# A nanobody against a MerR family regulator

The surface this nanobody covers is a patch of helices and adjoining loops, where acidic and basic side chains lie among aromatic and aliphatic ones. It belongs to a MerR family transcriptional regulator from a Bacteroidales bacterium, and the sequence may represent just one domain. Every structure and binding outcome described here is computed, not measured.

Target: MGKRKRNLKLFYSIKEVSRLFDVKESTLRYWEEEFKELNPRKTKGGVRQYRQEDIQVVELIHFLLRKKKLTIAGARKQMENKKEPTMRRVETIERLTSVRDELKGILDAMSQAENELNQ

Starting nanobody: QVQLVESGGGLVQAGGSLRLSCAASGFPIDVWRMEWYRQAPGKEREGVARILASGHGTRYADSVKGRFTISRDNAKNTVYLQMNSLKPEDTAVYYCNVFRITIDGESYRYWGQGTQVTVSA

A model of the two together, with the target as the first chain:
Amino acid sequence: MGKRKRNLKLFYSIKEVSRLFDVKESTLRYWEEEFKELNPRKTKGGVRQYRQEDIQVVELIHFLLRKKKLTIAGARKQMENKKEPTMRRVETIERLTSVRDELKGILDAMSQAENELNQ
Amino acid sequence: QVQLVESGGGLVQAGGSLRLSCAASGFPIDVWRMEWYRQAPGKEREGVARILASGHGTRYADSVKGRFTISRDNAKNTVYLQMNSLKPEDTAVYYCNVFRITIDGESYRYWGQGTQVTVSA
């Protein structure tokens, strides 16, 4: 296989993040205001650029609100704590999300191969 | 049944102070973003102050920074707006509202009836 340097996706749009977690873009904007740890870069035009660390924060917020059913205030407090159980749950979510991201990356690579550049 | 009732408005001389209260009933305020808006006669309603559901993260309109302070008391289910160094330009009907977006993306906003603040020269 010809080695084209694979361009790992450095940034995700808010629309892509919304699709990844099945949450509305308005929900993501709301979380940015409620959780200081979620602070994706914005272009000069105000377009959000989520990096991998931003995805991890969204993942944690999503887990705390959906799985642990915390309020925003409760989730905020737990994110400030250094207790091991919270970190272990984050690590578990990261592992599961890694598998999902890998599968989505394969699908994206197939779409890019359709546009010419093959693996 | 969600209700918000503002109180504490009235007539005050320029330079004076007022404390507005917004009492919530039918729901606990601790999961809601709380906001104060105002509307002067013939003008559009404008945001004045906001306090996040997380209990931190206050924001103020530029015209009131340093003079107004928003706070909440979850035990009394009430949000406050402390207004100091009042100016005639602060004359308006002041409204509180609550806002949240659920994990499922449902958006909820409820308004109070408003309280009049009049600042005389």
């Amino acid at each position: 296989m010809g080695k084209r340097k694979r361009n790992l996706k450095l940034f995700y749009s808010i629309k892509e993040v919304s699709r990844l977690f099945d949450v509305k873009e308005s929900t993501l904007r709301y979380w940015e205001e409620e959780f200081k740890e979620l602070n994706p870069r914005k272009t000069k035009g105000g377009v959000r650029q989520y990096r991998q660390e931003d995805i991890q924060v969204v993942e944690l917020i999503h887990f705390l609100l959906r799985k642990k059913k915390l309020t925003i205030a409760g989730a905020r407090k737990q994110m400030e704590n250094k207790k091991e159980p919270t970190m272990r749950r984050v690590e578990t979510i990261e592992r599961l999300t890694s598998v999902r991201d890998e599968l989505k990356g394969i699908l994206d690579a197939m779409s890019q191969a359709e546009n010419e550049l093959n693996q | 049944q969600v209700q918000l009732v503002e109180s504490g408005g009235g007539l005050v001389q320029a330079g004076g102070s007022l404390r507005l209260s917004c009492a919530a009933s039918g729901f606990p305020i601790d999961v809601w973003r709380m906001e104060w808006y105002r509307q002067a006669p013939g003008k559009e309603r404008e945001g004045v102050a906001r306090i996040l559901a997380s209990g931190h993260g206050t924001r103020y309109a530029d015209s009131v920074k340093g003079r107004f302070t928003i706070s909440r008391d979850n035990a009394k289910n009430t949000v406050y707006l402390q207004m100091n160094s009042l100016k005639p330009e602060d004359t308006a009907v002041y409204y509180c509202n609550v806002f949240r977006i659920t994990i499922d993306g449902e958006s909820y906003r409820y308004w109070g009836q408003g309280t009049q603040v009049t600042v005389s020269a």

Residues are numbered sequentially along each chain, without an antibody numbering scheme. Every edit is to the nanobody, in one of its binding loops (CDR1, CDR2 or CDR3), and each step is built on and compared with the best design so far. At the outset that is the starting nanobody, which the predictions cannot place reliably on the target.

## Across the three loops

What happens with p.Asp30Glu + p.Ser54Pro, in CDR1 and CDR2? Computed binding goes down, and the pair is dropped. One edit lengthens an acidic side chain and the other stiffens the backbone, but neither design has a dependable placement, so no contact explains the decline.

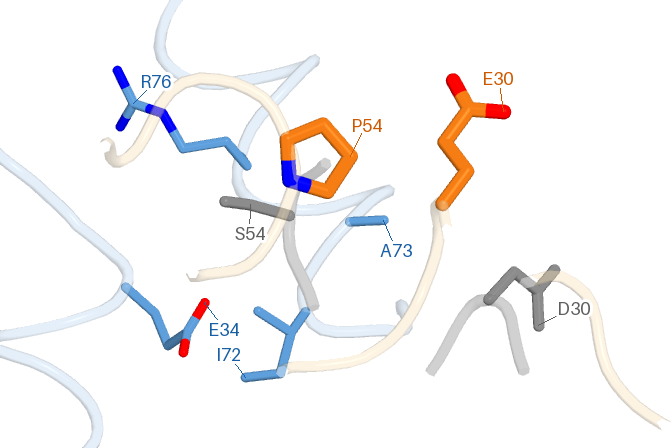
The edits p.Asp30Glu + p.Ser54Pro with target Glu34, Ile72, Ala73 and Arg76, showing old side chains in gray, new ones in orange and target residues in blue. Dashes in these pictures mark polar contacts in a single prediction; the text counts only contacts that most of the models share.

How does CDR3 respond to p.Phe99His + p.Ile101Leu? The pair is predicted to diminish binding and is set aside. One ring becomes more polar and an aliphatic branch moves outward. With the binding position still uncertain, we cannot tell which matters.

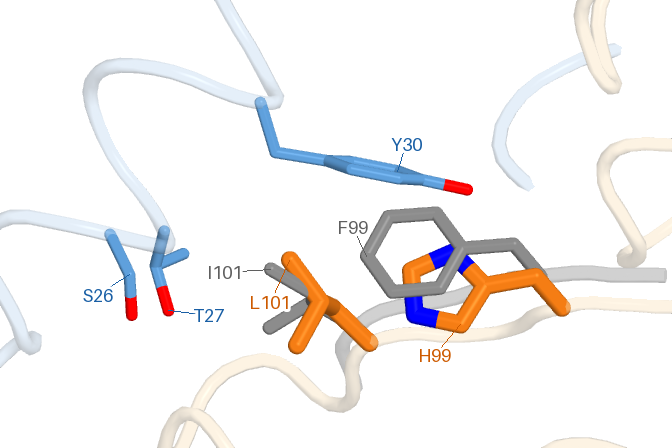
The edits p.Phe99His + p.Ile101Leu with target Ser26, Thr27 and Tyr30.

What about p.Asp30Leu + p.Ile103His, in CDR1 and CDR3? Computed binding goes down, so the starting design stays. CDR1 loses a charge and CDR3 trades a hydrophobic side chain for a polar ring, but there are no trustworthy contacts to interpret.

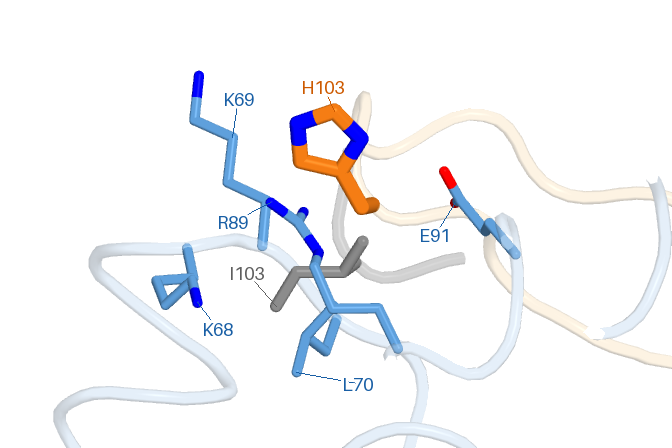
The edit p.Ile103His, with the old binder laid onto the new pose, and target Lys68, Lys69 and Leu70.

What does p.Leu52Ser do in CDR2? Computed binding stays about level, and the edit is not kept. Replacing a bulky hydrophobic group with a small hydroxyl-bearing one leaves the nanobody's position unresolved.

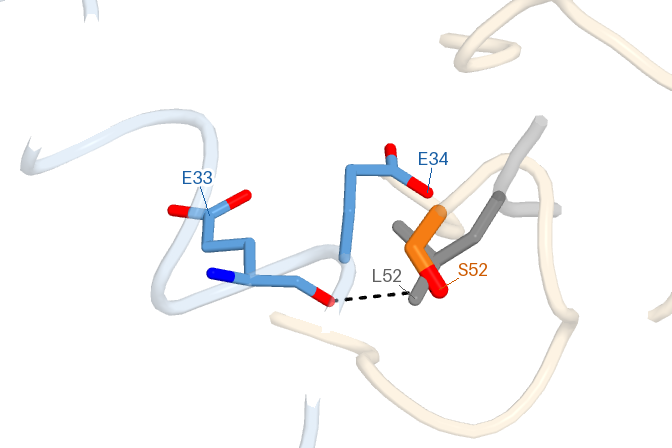
The edit p.Leu52Ser with target Glu33 and Glu34.

And p.Pro28Thr, in CDR1? It is predicted to leave binding essentially unchanged and is not carried forward. Removing proline should loosen the backbone, but no convincing placement emerges.

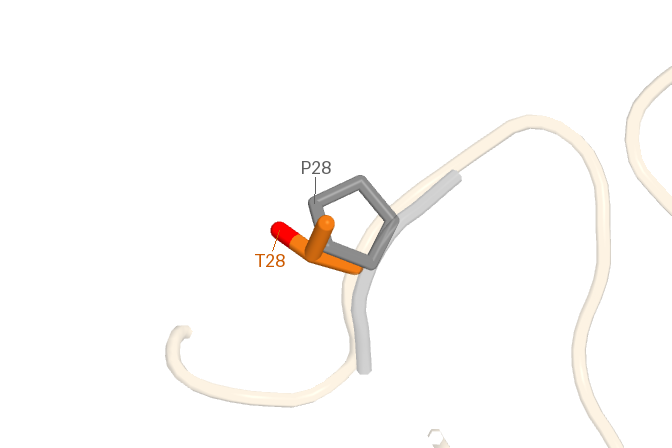
The edit p.Pro28Thr, with no target residue close enough to draw.

## CDR2 and the flanks of CDR3

What comes of p.Leu52Ser + p.Ser107Glu, in CDR2 and CDR3? Computed binding goes up, and this becomes the best design so far. The nanobody now has a credible position, with its Ser52 against target Glu34 and its Glu107 just grazing target Ser26.

A small polar residue plausibly suits a glutamate neighbor better than leucine does. Yet Ser52 alone made no real difference, so the gain needs Glu107, either by itself or in partnership with the serine. Its faint contact does little to explain why.

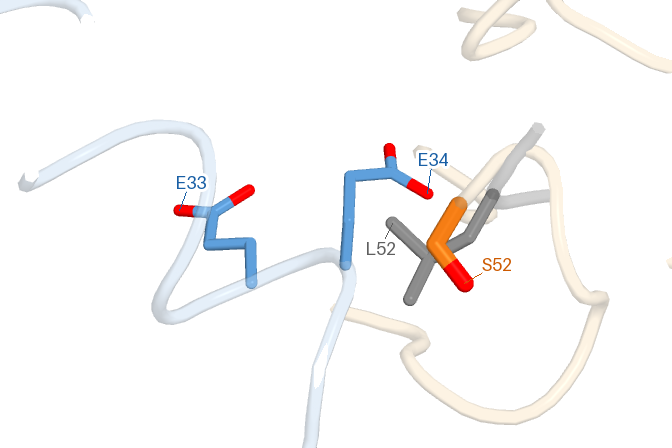
The edit p.Leu52Ser with target Glu33 and Glu34.

How does p.Phe99Leu fare in CDR3? It is predicted to diminish binding, so phenylalanine stays. The nanobody's Phe99 rests against target Tyr30, whereas the leucine variant has no reliable placement. Leucine is hydrophobic too, which suggests that the broad, flat ring supplies something more.

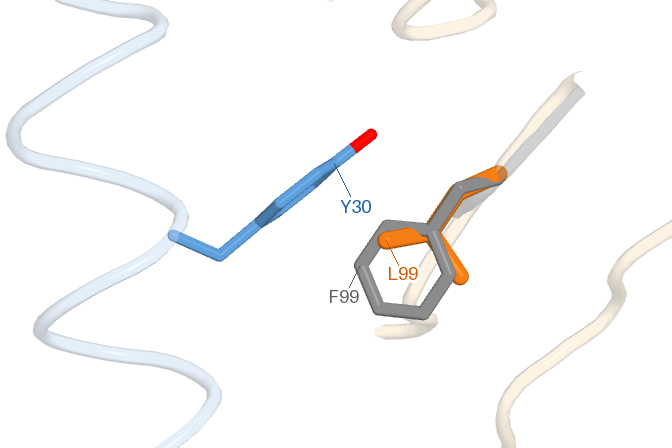
The edit p.Phe99Leu with target Tyr30.

What follows from p.Gly105Leu, further along CDR3? Computed binding goes down sharply, and the edit is discarded. The backbone of the nanobody's Gly105 forms a hydrogen bond with target Lys24; with leucine, the whole docking becomes uncertain. Glycine can adopt backbone angles that other residues find costly, so leucine may distort the loop or simply crowd the target.

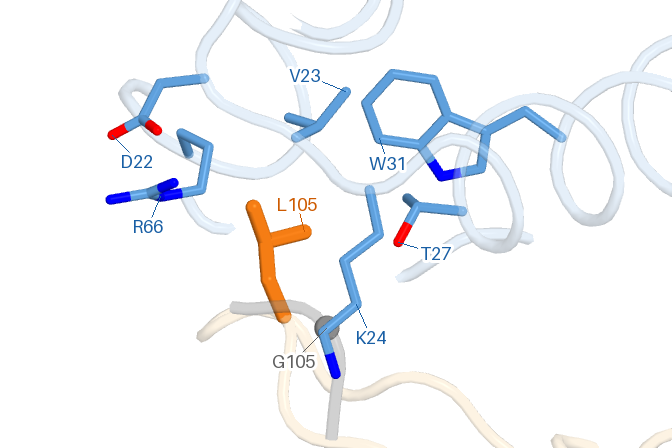
The edit p.Gly105Leu with target Val23, Lys24, Thr27, Trp31 and Arg66.

What is the effect of p.Ser54Gly in CDR2? It is predicted to boost binding greatly and joins the best design so far. The nanobody's Ser54 lay against target Arg76, while Gly54 only brushes Arg76 and Glu34. A gain with lighter contact suggests that extra room or backbone freedom helps CDR2 settle, though the contacts alone do not establish this.

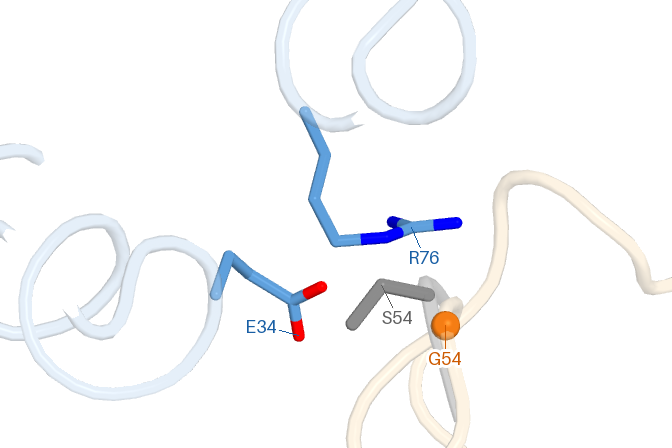
The edit p.Ser54Gly with target Glu34 and Arg76.

Where does p.Phe99Trp + p.Gly105Leu take CDR3? Computed binding goes down steeply, and neither edit is kept. The nanobody's Phe99 met target Tyr30 and its Gly105 bonded to target Lys24, but the variant cannot be placed with confidence. Leu105 already caused a large predicted loss by itself in an earlier design, so we learn little about tryptophan.

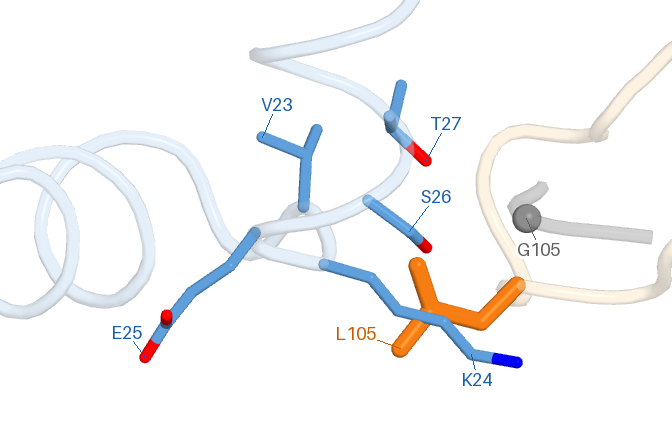
The edit p.Gly105Leu, with the variant laid onto the earlier design's pose, and target Val23, Lys24, Glu25, Ser26 and Thr27.

And p.Phe99His on its own? This edit is predicted to diminish binding greatly, so Phe99 remains. Histidine makes only glancing contact with target Tyr30, where phenylalanine sat snugly. The nanobody's Arg33 now leans on that tyrosine, evidently without making up the loss. Taken with the leucine result, this suggests that the position needs a ring that is both broad and nonpolar.

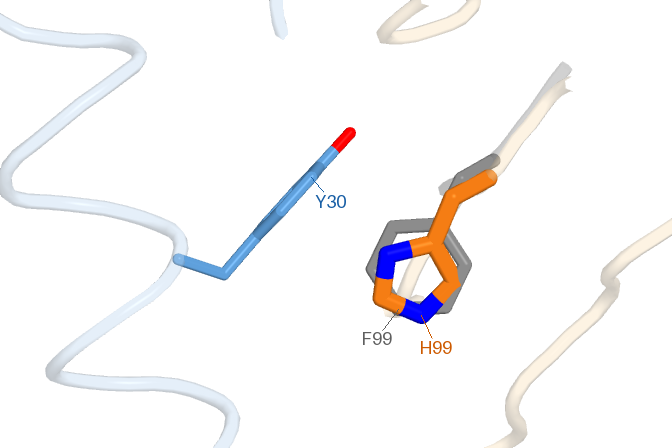
The edit p.Phe99His with target Tyr30.

What does p.Ala53Gly do to CDR2? Computed binding goes down, and alanine is retained. Both residues make the same backbone hydrogen bond to target Glu34, so the contacts do not explain the difference. Perhaps a second glycine beside the nanobody's Gly54 leaves the loop too flexible.

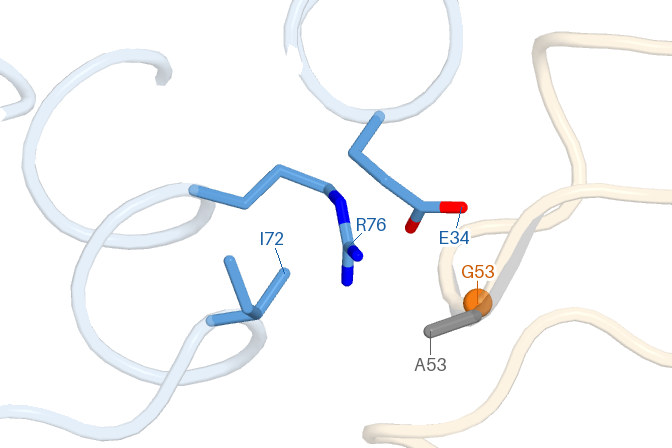
The edit p.Ala53Gly with target Glu34, Ile72 and Arg76.

## The middle of CDR3 and the neighboring loops

How does the design respond to p.Gly54Asp + p.Ile103Thr, in CDR2 and CDR3? Computed binding goes down a long way, and the pair is dropped. Beforehand, the nanobody's Gly54 skims target Glu34 and Arg76, and its Ile103 nestles against target Trp31, Leu65 and Arg66. Afterward there is no dependable placement. Aspartate might crowd CDR2 or repel Glu34, and threonine offers less hydrophobic surface, but their effects cannot be separated.

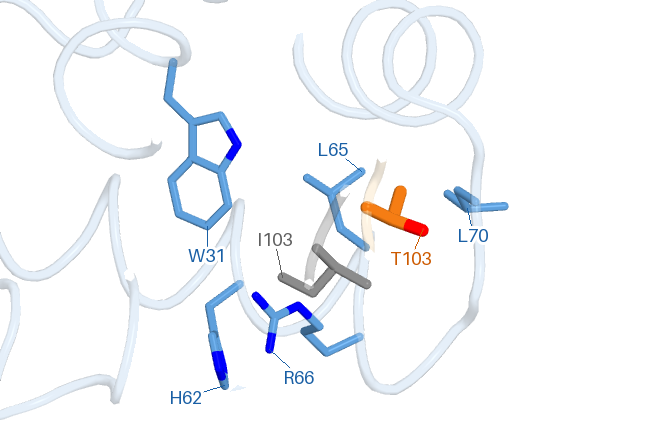
The edit p.Ile103Thr with target Trp31, His62, Leu65, Arg66 and Leu70.

What about p.Val31Gly + p.Arg100Lys, in CDR1 and CDR3? Together they are predicted to diminish binding, and both are left behind. The nanobody's Val31 rested on target Thr71, while glycine keeps no consistent contact. Its Lys100 grazes target Tyr30 just as arginine did, and its Arg33 comes to lie against that ring. The lost valine contact is a plausible cause, though neither edit is tested alone.

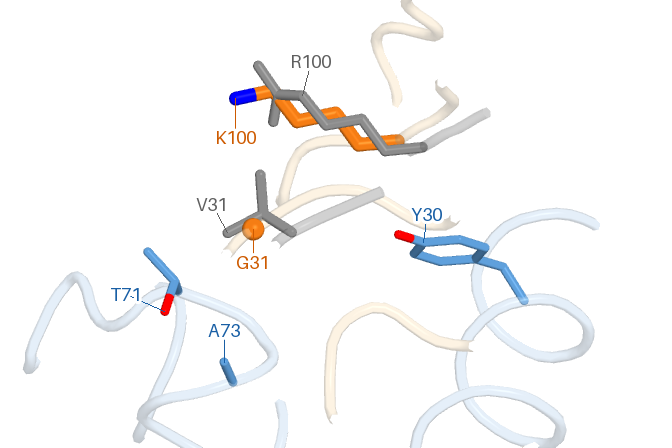
The edits p.Val31Gly + p.Arg100Lys with target Tyr30, Thr71 and Ala73.

What happens with p.Ile101Val in CDR3? Computed binding goes down sharply, so isoleucine stays. Valine is only one carbon smaller and meets the same target residues, Thr27 and Tyr30. The contacts therefore do not account for so large a loss, although isoleucine may fill the space more completely.

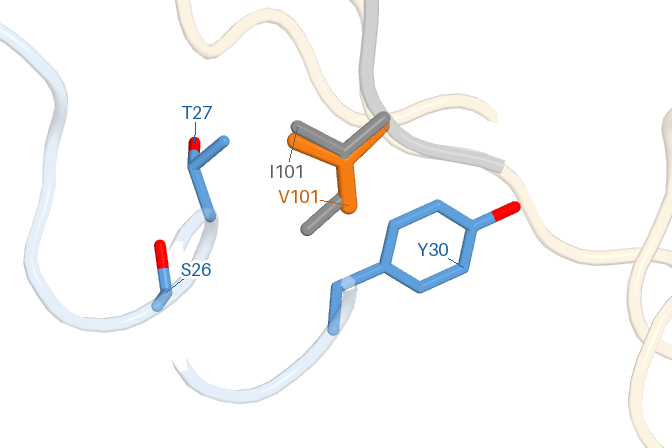
The edit p.Ile101Val with target Ser26, Thr27 and Tyr30.

And p.Ile101Trp, at the same position? It is predicted to diminish binding severely and is discarded. Where isoleucine fitted against target Thr27 and Tyr30, the much larger tryptophan leaves the nanobody without a credible placement. Since smaller and larger replacements both lose, the site appears selective for size and shape.

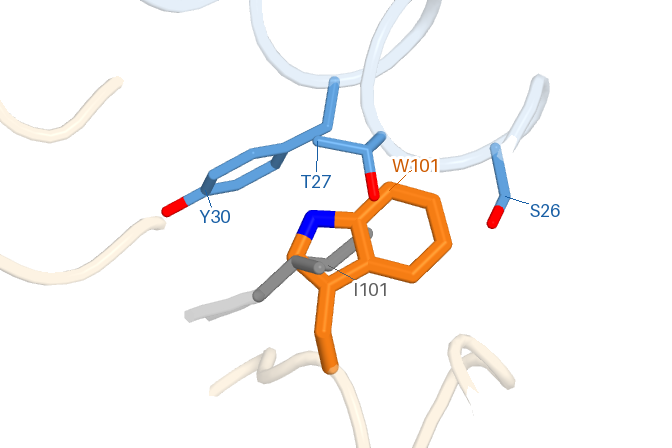
The edit p.Ile101Trp, with the variant laid onto the earlier design's pose, and target Ser26, Thr27 and Tyr30.

What results from p.Val31His + p.Ile103Gln, in CDR1 and CDR3? Computed binding goes down heavily, and neither edit is carried forward. The nanobody's His31 gives up valine's contact with target Thr71 and only brushes target Tyr30 and Ala73. Its Gln103 still meets target Leu65 and makes a backbone hydrogen bond with Arg66, but loses isoleucine's packing against Trp31 and Arg66.

The disturbance also spreads. The nanobody's Ser52 no longer rests on target Glu34, and its Asp104 loses a salt bridge to target Arg66. A new hydrogen bond seems a poor trade for all this, though either edit could be responsible.

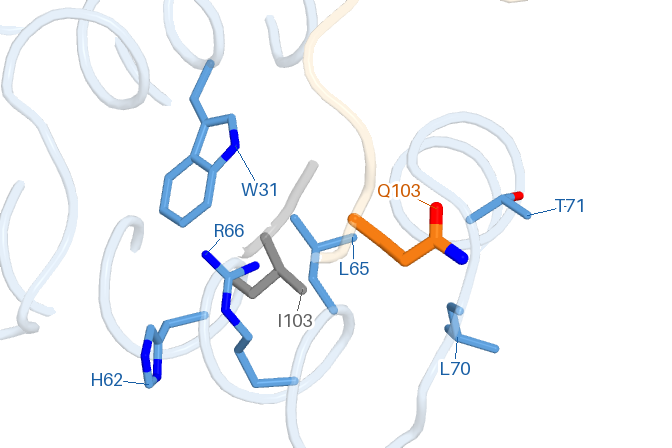
The edit p.Ile103Gln with target Trp31, His62, Leu65 and Arg66.

What does p.Thr102Asp do in CDR3? It is predicted to boost binding and enters the best design so far. Neither threonine nor aspartate touches the target consistently, so direct contacts offer no explanation. Aspartate might favor a useful loop shape, or its negative charge might be drawn from a distance to target Lys24 and Arg66.

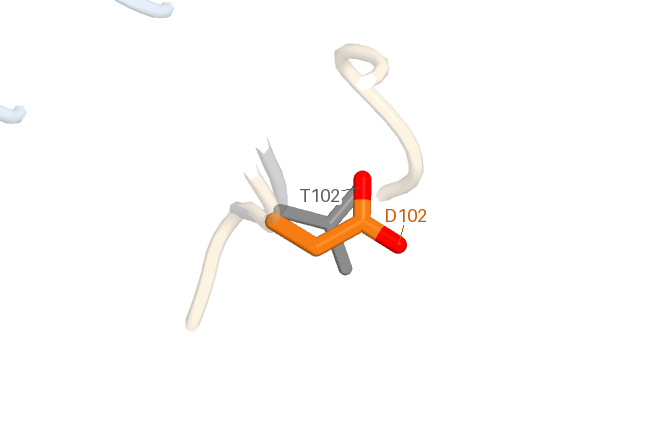
The edit p.Thr102Asp, with no target residue close enough to draw.

## The interface as a whole

The best design overall carries p.Leu52Ser + p.Ser54Gly + p.Thr102Asp + p.Ser107Glu. Its computed binding is far above that of the starting nanobody, although the predicted interface is only moderately certain.

Final nanobody: QVQLVESGGGLVQAGGSLRLSCAASGFPIDVWRMEWYRQAPGKEREGVARISAGGHGTRYADSVKGRFTISRDNAKNTVYLQMNSLKPEDTAVYYCNVFRIDIDGEEYRYWGQGTQVTVSA

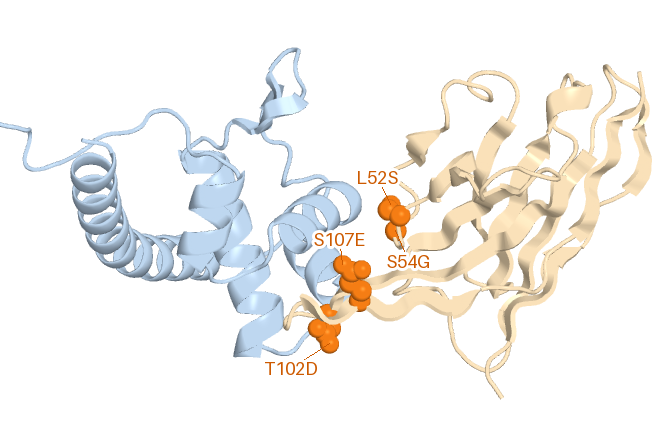
The whole final complex, with the target in pale blue, the binder in pale orange and side chains that differ from the start as orange spheres.

So what does this target want from a binder? The predictions favor a closely fitted hydrophobic center supplied by CDR3. The nanobody's Phe99 offers a nonpolar ring to target Tyr30, its Ile101 fits against target Thr27 and Tyr30, and its Ile103 covers target Trp31, Leu65 and Arg66. From CDR1, Val31 adds a small hydrophobic contact with target Thr71. The case for Val31 and Ile103 is less direct, because they were only changed alongside other residues.

Around that center, the modelled interface pairs opposite charges. The nanobody's Arg33 and Arg50 form salt bridges with target Glu33, and its Asp104 forms one with target Arg66. Its His56 hydrogen-bonds to the backbone of target Glu33 and lies against Glu34 and Lys36. None of these four binder positions was varied.

Where the binder's backbone comes close, the predictions favor small residues: Ser52, Ala53 and Gly54 beside target Glu34, and Gly105 at target Lys24. They also favor Asp102 and, at least alongside Ser52, Glu107, for reasons that direct contacts leave unclear.

On the binder, they argue against leucine or histidine at 99, valine or tryptophan at 101, leucine at 105 and glycine at 53. More tentatively, they discourage polar replacements at 103 and giving up the valine at 31.